# A nanobody against an MSP domain-containing protein

The target is an MSP domain-containing protein from a Chloroflexota bacterium, possibly a single domain of it: MSAPRLDIEPLGVAKRDGEGWRTTWRIANAEPDAVRVVGAVAPHSQFRGEVSVDREIRAKSSTQLSLVVRTDGVAGGEIENAFVILVVQHGVDRWRILARLRVPLDADARPRPRVEAVTAQRVGFSGEL

The starting binder is a nanobody (VHH): QVQLQESGGGLVQAGGSLRLSCTASGRSISTYNMGWFRQAPGKDREFVAAILWIPDYRDNAGSVKGRFTISRDNAKNTVYLQMNSLKPEDTAVYYCAATRSLLVARPERIDYWGQGTQVTVSS

Structure prediction before any mutation:
């Protein structure tokens, strides 16, 4: 089965949530069948978070996903090469959907992520998660 | 299982440079996310740098940003940490780490640790 066509975009403005920031993401499924999101990971040490979910996105539909991230950076600076990575199930296959980010920090050091690219990777030997 | 062996530690003057190596055996590191951590006496082990299997992904802790560079050579099954502009505060035991988890910066997510190599930076 080929890579599921998913699009990922940030929504709104991150809100303070404990020691981190609650980010919201619109995930749009362009496939003619359902895709199940089982998690999201932000692995960068300066834009860092994870969540486990069990969320079906019906064919040609979208959903929203919240991810609390911890940031480390100065107001007005920028975190480069950060990611939000969705872990998804499409049929019998598991995929990662990798959104490469540039993350400016505003005057309150609030992250303002921007998606630069979205790629997909089948989970296999090199990424069994 | 993966066994990790660090080398390249030692005594260096402030402002100097060292290159740490971590050679893996047992399995290829090309499928692992790799990192370096350090632990100074009386302190918790802290994240230093990570290199993931994701192309062009490198991550440095803020305290070493611009001074340390992580790299790897999959053909030699080796990860490197180039350490420039060393400060006395960089004195620590440096540990190589390997994991299948994307959360390399979290020590509780590390699958394999090296035995460590001492770096001492004199003023």

The site combines a target loop, P43 to Q46, with strands carrying hydrophobic V41, F83 and L98 and charged R48, E50 and R96. The nanobody meets it mainly through its CDR2 and CDR3 loops. Numbering runs sequentially along each chain and follows no antibody scheme.

All structures and binding effects here are computed, and none is measured. Each trial makes one replacement in the current lead, initially the starting binder, and is compared with that lead.

## CDR2 and CDR3 across the site

Trial 1. Does D to N at position 56, in CDR2, strengthen the binder's hold on the target?

Result: No, predicted binding gets weaker. Binder D56 only grazes target N81 and R100, and N56 makes no lasting contact. Nearby, binder L52 and W53 lose contacts while I54 and P55 gain others. The negative charge may help position the loop near target R100.

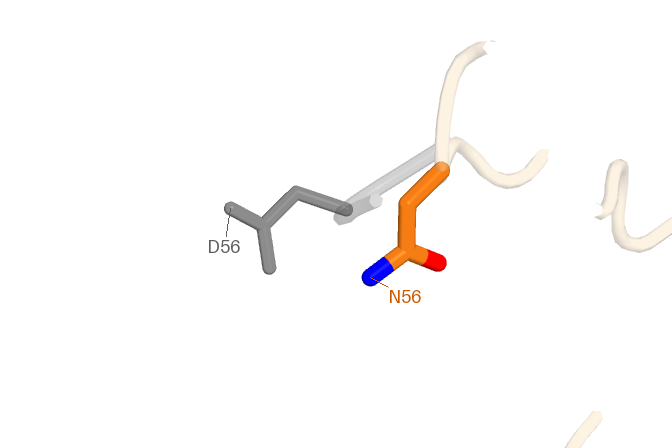
D to N at position 56, with the old binder laid onto the new pose, the old side chain gray, the new one orange and no target residue (blue in other close-ups) near enough to draw. Throughout, dashed lines are the polar contacts of just the one model drawn; the discussion ignores those that don't recur across predictions.

Trial 2. Would swapping the current lead for a variant with Y to D at position 57, in CDR2, be an improvement?

Result: No, it is a large predicted setback. Binder Y57 rests against target P43, H44 and F83 and hydrogen-bonds to the H44 backbone. With D57, the complex cannot be modelled reliably. A charged group probably suits this largely nonpolar patch poorly.

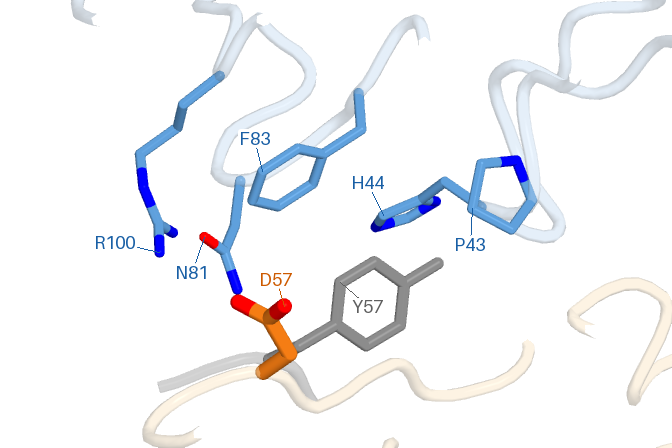
Y to D at position 57, laid onto the earlier design's pose near target P43, H44 and F83.

Trial 3. Would dropping L to F at position 103, in CDR3, mean missing a better binder?

Result: No, predicted binding declines. Binder F103 keeps the leucine's contacts with target V41 and E50 and adds P43, and framework K65 gains a hydrogen bond to the target E78 backbone. However, binder L52 loses P43, and L102 loses target V41 and I85. The ring may gain its contact by crowding its neighbors.

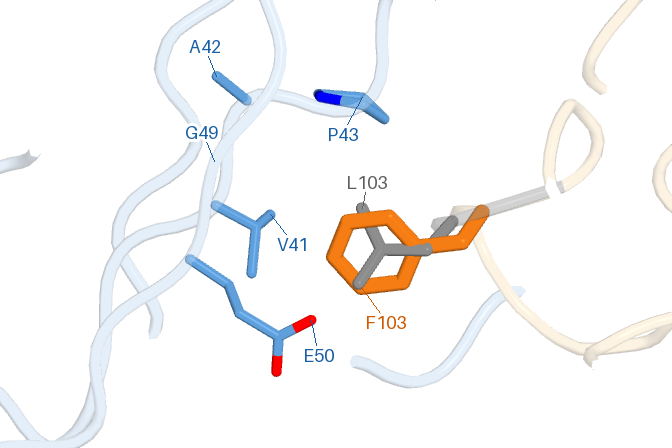
L to F at position 103, beside target V41, P43 and E50.

Trial 4. How does I to V at position 54, in CDR2, affect recognition of the target?

Result: Predicted recognition suffers. Binder I54 lies against target F83 and L98, whereas V54 meets Q121. Binder P55 takes over the hydrophobic pair, and W53 loses target R96 and Q121. The shorter side chain may let the loop settle less favorably.

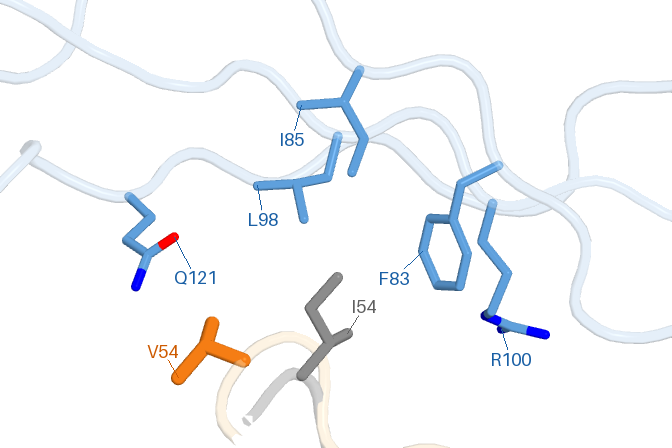
I to V at position 54, near target F83, L98 and Q121.

Trial 5. Does I to K at position 54 tighten the binder's grip?

Result: No, predicted binding stays roughly where it was, so the current lead stands. Binder K54 gives up target F83 and L98 and only brushes R96 and Q121. Binder P55 picks up L98, while L52 and W53 lose contacts. These changes resemble those with valine and do not explain why lysine is tolerated.

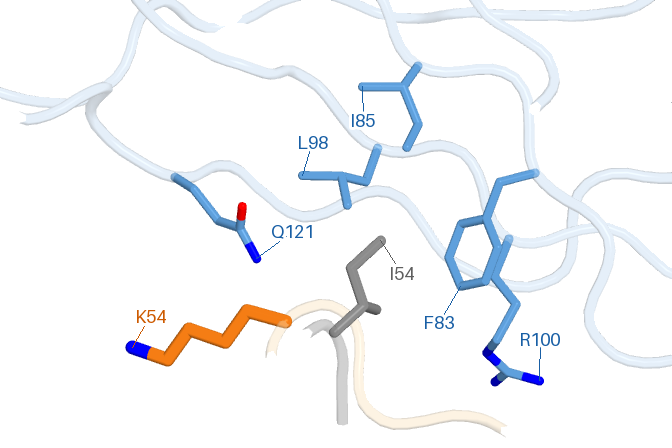
I to K at position 54, near target F83, L98 and Q121.

Trial 6. Would a variant with R to E at position 109, in CDR3, improve on the current lead?

Result: No, it is a predicted setback. Binder R109 forms a salt bridge with target E50, but E109 finds no stable partner. Reversing the charge likely turns attraction into repulsion, and a new hydrogen bond from binder D59 to target H44 does not appear to compensate.

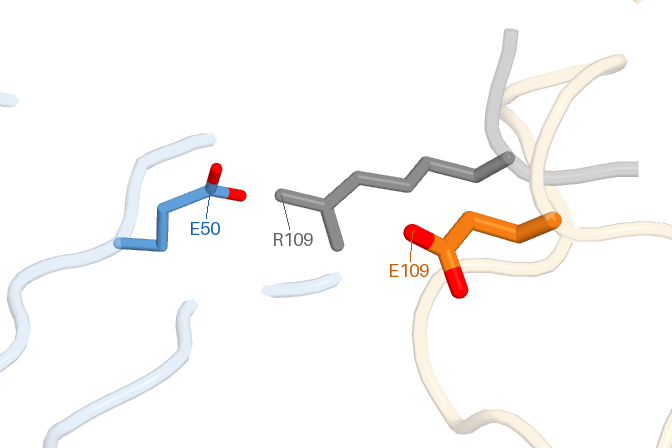
R to E at position 109, with target E50.

## Around the target's P43 to Q46 loop

Trial 7. If Y to R at position 57 were set aside, would a better binder be lost?

Result: No, predicted binding declines sharply. The tyrosine's contacts with target P43, H44 and F83 give way to a complex with no dependable placement. Both charges now fare badly here, suggesting that this patch prefers an uncharged, hydrophobic partner.

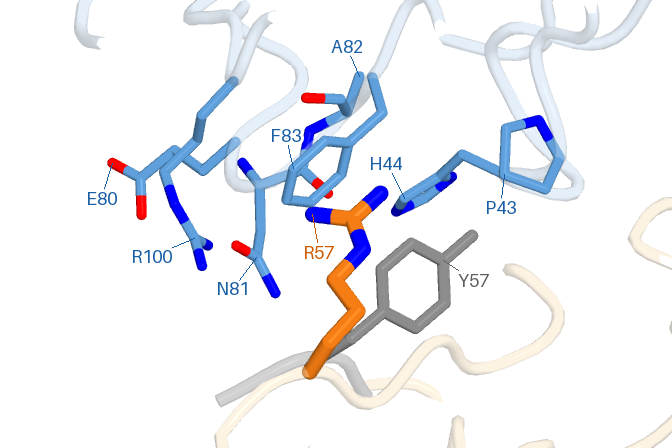
Y to R at position 57, laid onto the earlier design's pose near target P43, H44 and F83.

Trial 8. What does D to E at position 59, in CDR2, do to recognition?

Result: Recognition is predicted to suffer. Like D59, binder E59 touches target H44 and hydrogen-bonds to the side chain and backbone of S45, but it no longer nestles against S45. Despite gains elsewhere, binder Y57 loses its packing with H44, and N60 loses its backbone hydrogen bond to target Q46. The extra methylene probably disturbs a close fit.

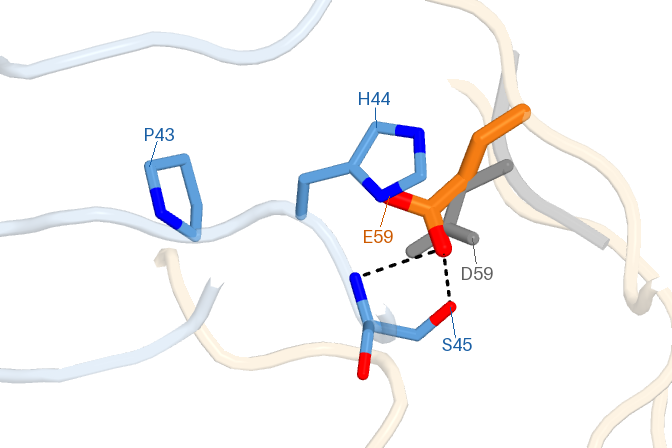
D to E at position 59, beside target P43, H44 and S45.

Trial 9. Does W to S at position 53, in CDR2, strengthen the hold on the target?

Result: Yes, it strengthens predicted binding, and this variant becomes the current lead. Binder W53 leans on target R96 and Q121, whereas S53 hydrogen-bonds to Q121 through its own backbone. Binder R100 also gains contact with target E128. Removing the bulky ring may let the loop sit more comfortably against these polar residues.

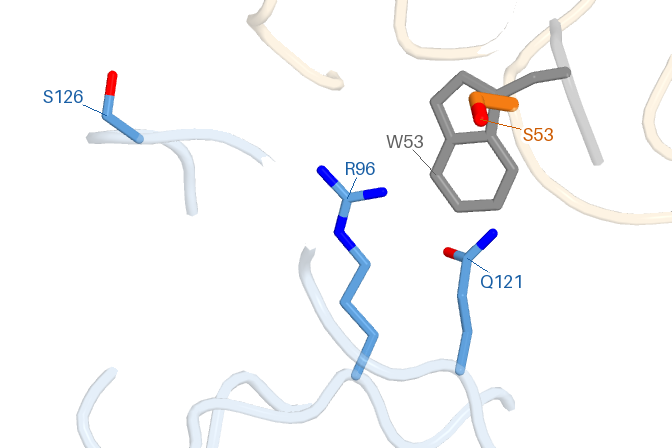
W to S at position 53, near target R96, Q121 and S126.

Trial 10. Would exchanging the current lead for a variant with L to V at position 103 be a step forward?

Result: No, it is a predicted step back. Binder V103 hardly reaches target V41 and E50, which leucine contacts fully. Binder L52 also loses target P43, and S53 loses its bond to Q121. Valine is hydrophobic but seems too short to fill this space.

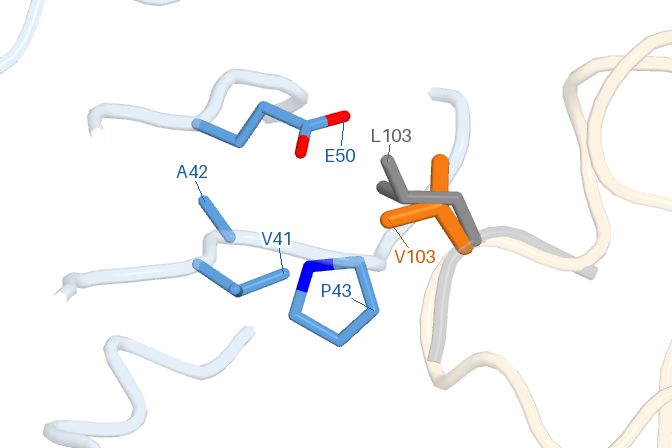
L to V at position 103, near target V41, P43 and E50.

Trial 11. Would leaving out D to G at position 59 mean overlooking a better binder?

Result: No, predicted binding falls steeply. Binder D59 both packs against and hydrogen-bonds to target H44 and S45, and with G59 no trustworthy pose emerges. Glycine removes the side chain and adds flexibility. Together with the glutamate result, this suggests an anchor that depends on both polarity and length.

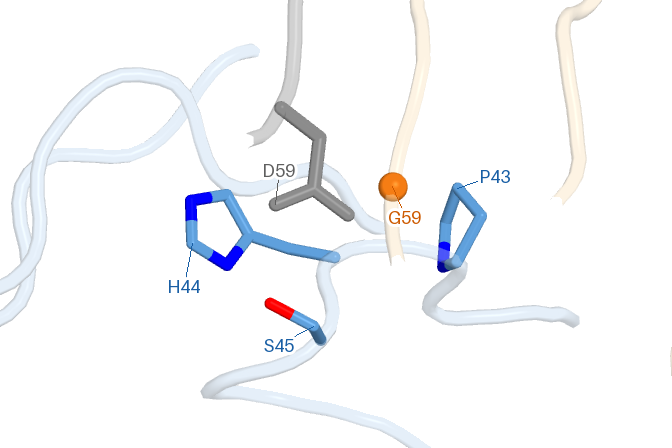
D to G at position 59, near target P43, H44 and S45.

## CDR3 at the edge of the site

Trial 12. How is recognition affected by R to Y at position 100, in CDR3?

Result: Predicted recognition worsens. Binder R100 lies against target E128, while Y100 only skims target R96 and S126. A flexible, positive side chain plausibly suits that acidic neighbor better than a neutral ring, although no salt bridge is seen.

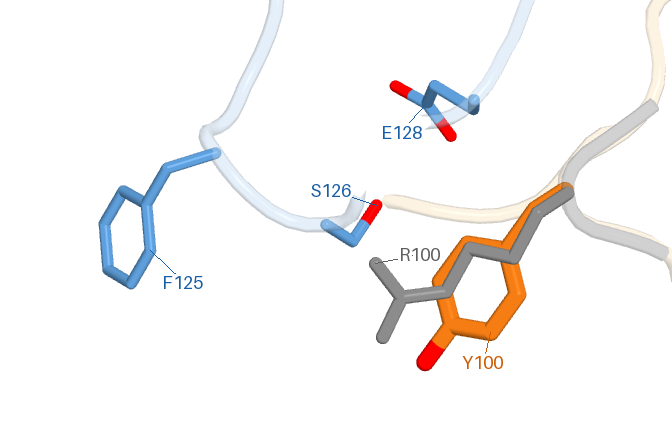
R to Y at position 100, near target F125, S126 and E128.

Trial 13. Does S to M at position 101, in CDR3, give a firmer hold?

Result: No, predicted binding is about the same, and the current lead stays. Binder S101 has no consistent target contact, and M101 just brushes target L129. So slight a touch probably buries too little hydrophobic surface to matter.

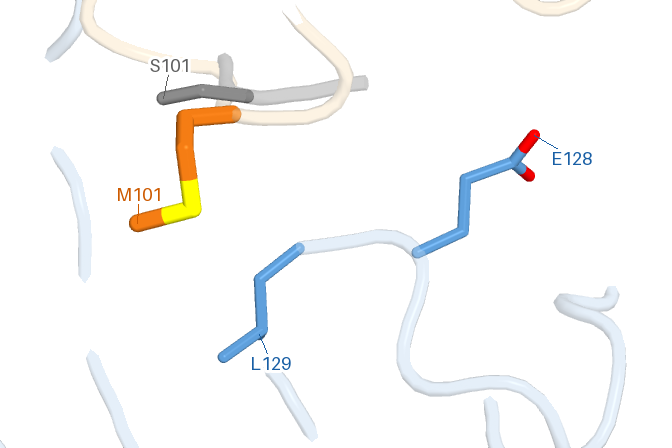
S to M at position 101, near target E128 and L129.

Trial 14. Would a variant with A to S at position 105, in CDR3, outdo the current lead?

Result: Yes, it is a predicted improvement and becomes the current lead. Both side chains sit against target S45. Binder R106 gains packing with target R48, while S53 loses its bond to Q121 and I54 loses target L98. A small hydroxyl may suit these polar surroundings, but no new hydrogen bond confirms that.

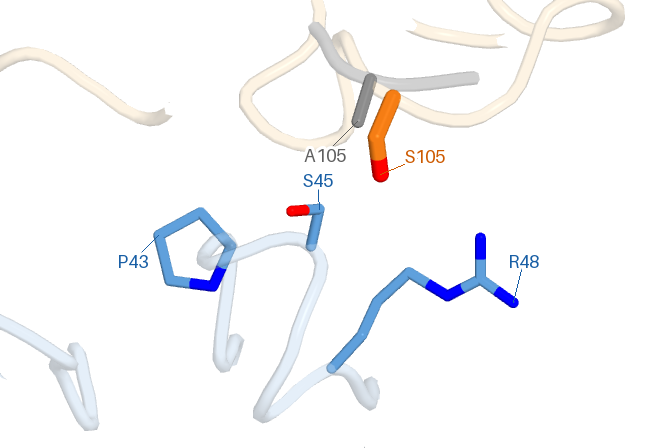
A to S at position 105, beside target P43, S45 and R48.

## Side chains facing target V41, S45 and F83

Trial 15. Would discarding L to H at position 103 mean missing a better binder?

Result: No, predicted binding drops sharply. Binder H103 keeps target V41 and E50 and adds a hydrogen bond to E50. Binder L102 gains target I85, while R100 loses target E128. The contacts do not explain so large a decline, though burying a polar ring beside V41 may be costly.

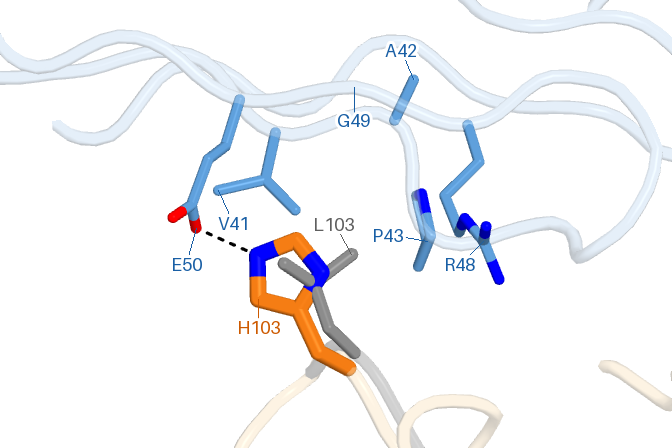
L to H at position 103, beside target V41, R48 and E50.

Trial 16. What effect does L to I at position 103 have on recognition?

Result: Predicted recognition improves, making this variant the current lead. Binder I103 keeps target V41 and trades E50 for R48. Binder I54 regains target L98, while T31 loses target F125. Isoleucine retains leucine's size and nonpolar character, and its different branching may fit better between V41 and R48.

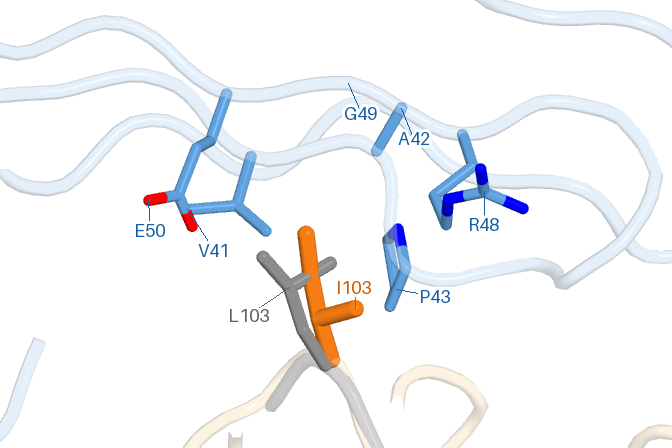
L to I at position 103, beside target V41, R48 and E50.

Trial 17. Does S to A at position 105 strengthen the binder's hold?

Result: No, predicted binding weakens, so S105 stays. Either residue touches target S45. With alanine, binder R106 gains a salt bridge to target E50, and Y57 shifts its packing from target P43 to H44. The contacts give no clear reason, but serine is now favored over alanine in two backgrounds.

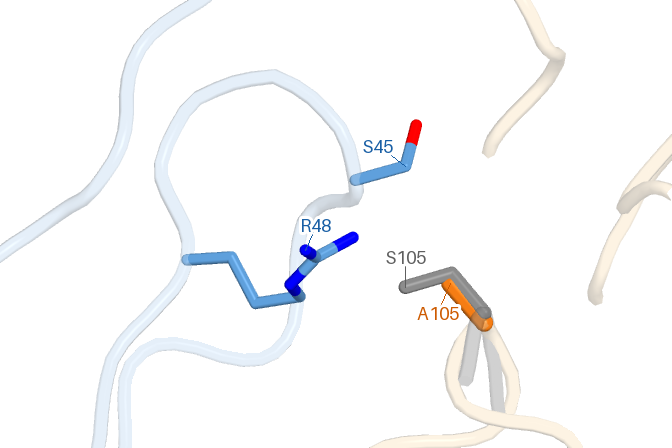
S to A at position 105, beside target S45 and R48.

Trial 18. Would swapping the current lead for a variant with Y to I at position 57 be an improvement?

Result: Yes, it is a predicted improvement and becomes the current lead. Binder I57 keeps target F83 but gives up P43 and the hydrogen bond to the H44 backbone, while I54 gains target R96. Given the aspartate and arginine results, hydrophobic contact with F83 seems to matter more than the tyrosine's ring or hydrogen bond.

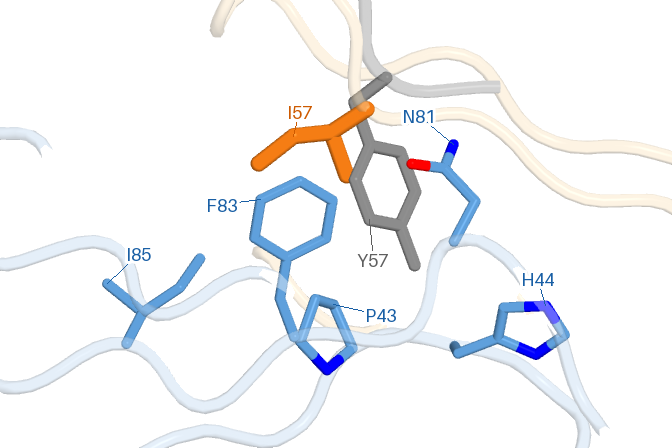
Y to I at position 57, near target P43, H44 and F83.

## The whole interface

The best design overall carries W to S at position 53, Y to I at position 57, L to I at position 103 and A to S at position 105. It is predicted to bind far better than the starting nanobody, with a confidently modelled interface.

Its sequence is: QVQLQESGGGLVQAGGSLRLSCTASGRSISTYNMGWFRQAPGKDREFVAAILSIPDIRDNAGSVKGRFTISRDNAKNTVYLQMNSLKPEDTAVYYCAATRSLIVSRPERIDYWGQGTQVTVSS

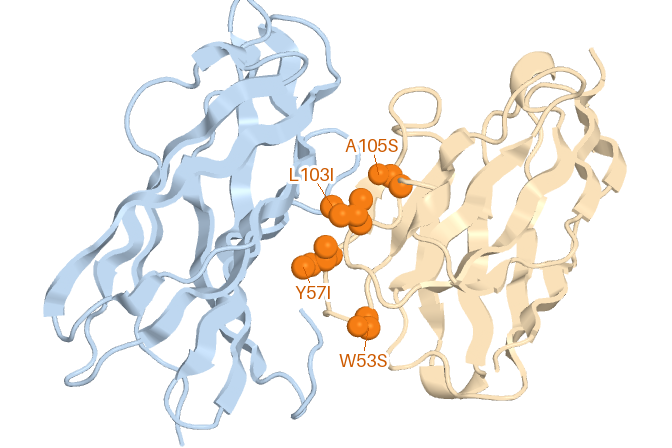
The whole final complex, with the target pale blue, the binder pale orange and the side chains that differ from the start as orange spheres.

## What this target wants from a binder

The predictions favor two hydrophobic contacts: binder I57 against target F83, and binder I103 against V41 and R48. Charge of either sign at position 57 is strongly disfavored. Position 103 prefers a medium-sized aliphatic side chain to shorter valine or to a ring, especially histidine.

The favored polar anchors are binder D59, hydrogen-bonded to target S45, and R109, paired with target E50. The predictions argue against lengthening or removing the side chain at 59 and against reversing the charge at 109. Backbone hydrogen bonds from binder D56 and R58 to target N81, and from N60 to Q46, support the modelled interface.

Around these anchors, the predictions favor serine at binder positions 53 and 105, along with keeping D56 and R100. Position 54 accepts isoleucine or lysine better than valine, and position 101 tolerates serine or methionine. Throughout, a side chain's size and polarity appear to be a better guide to predicted binding than whether it adds a contact.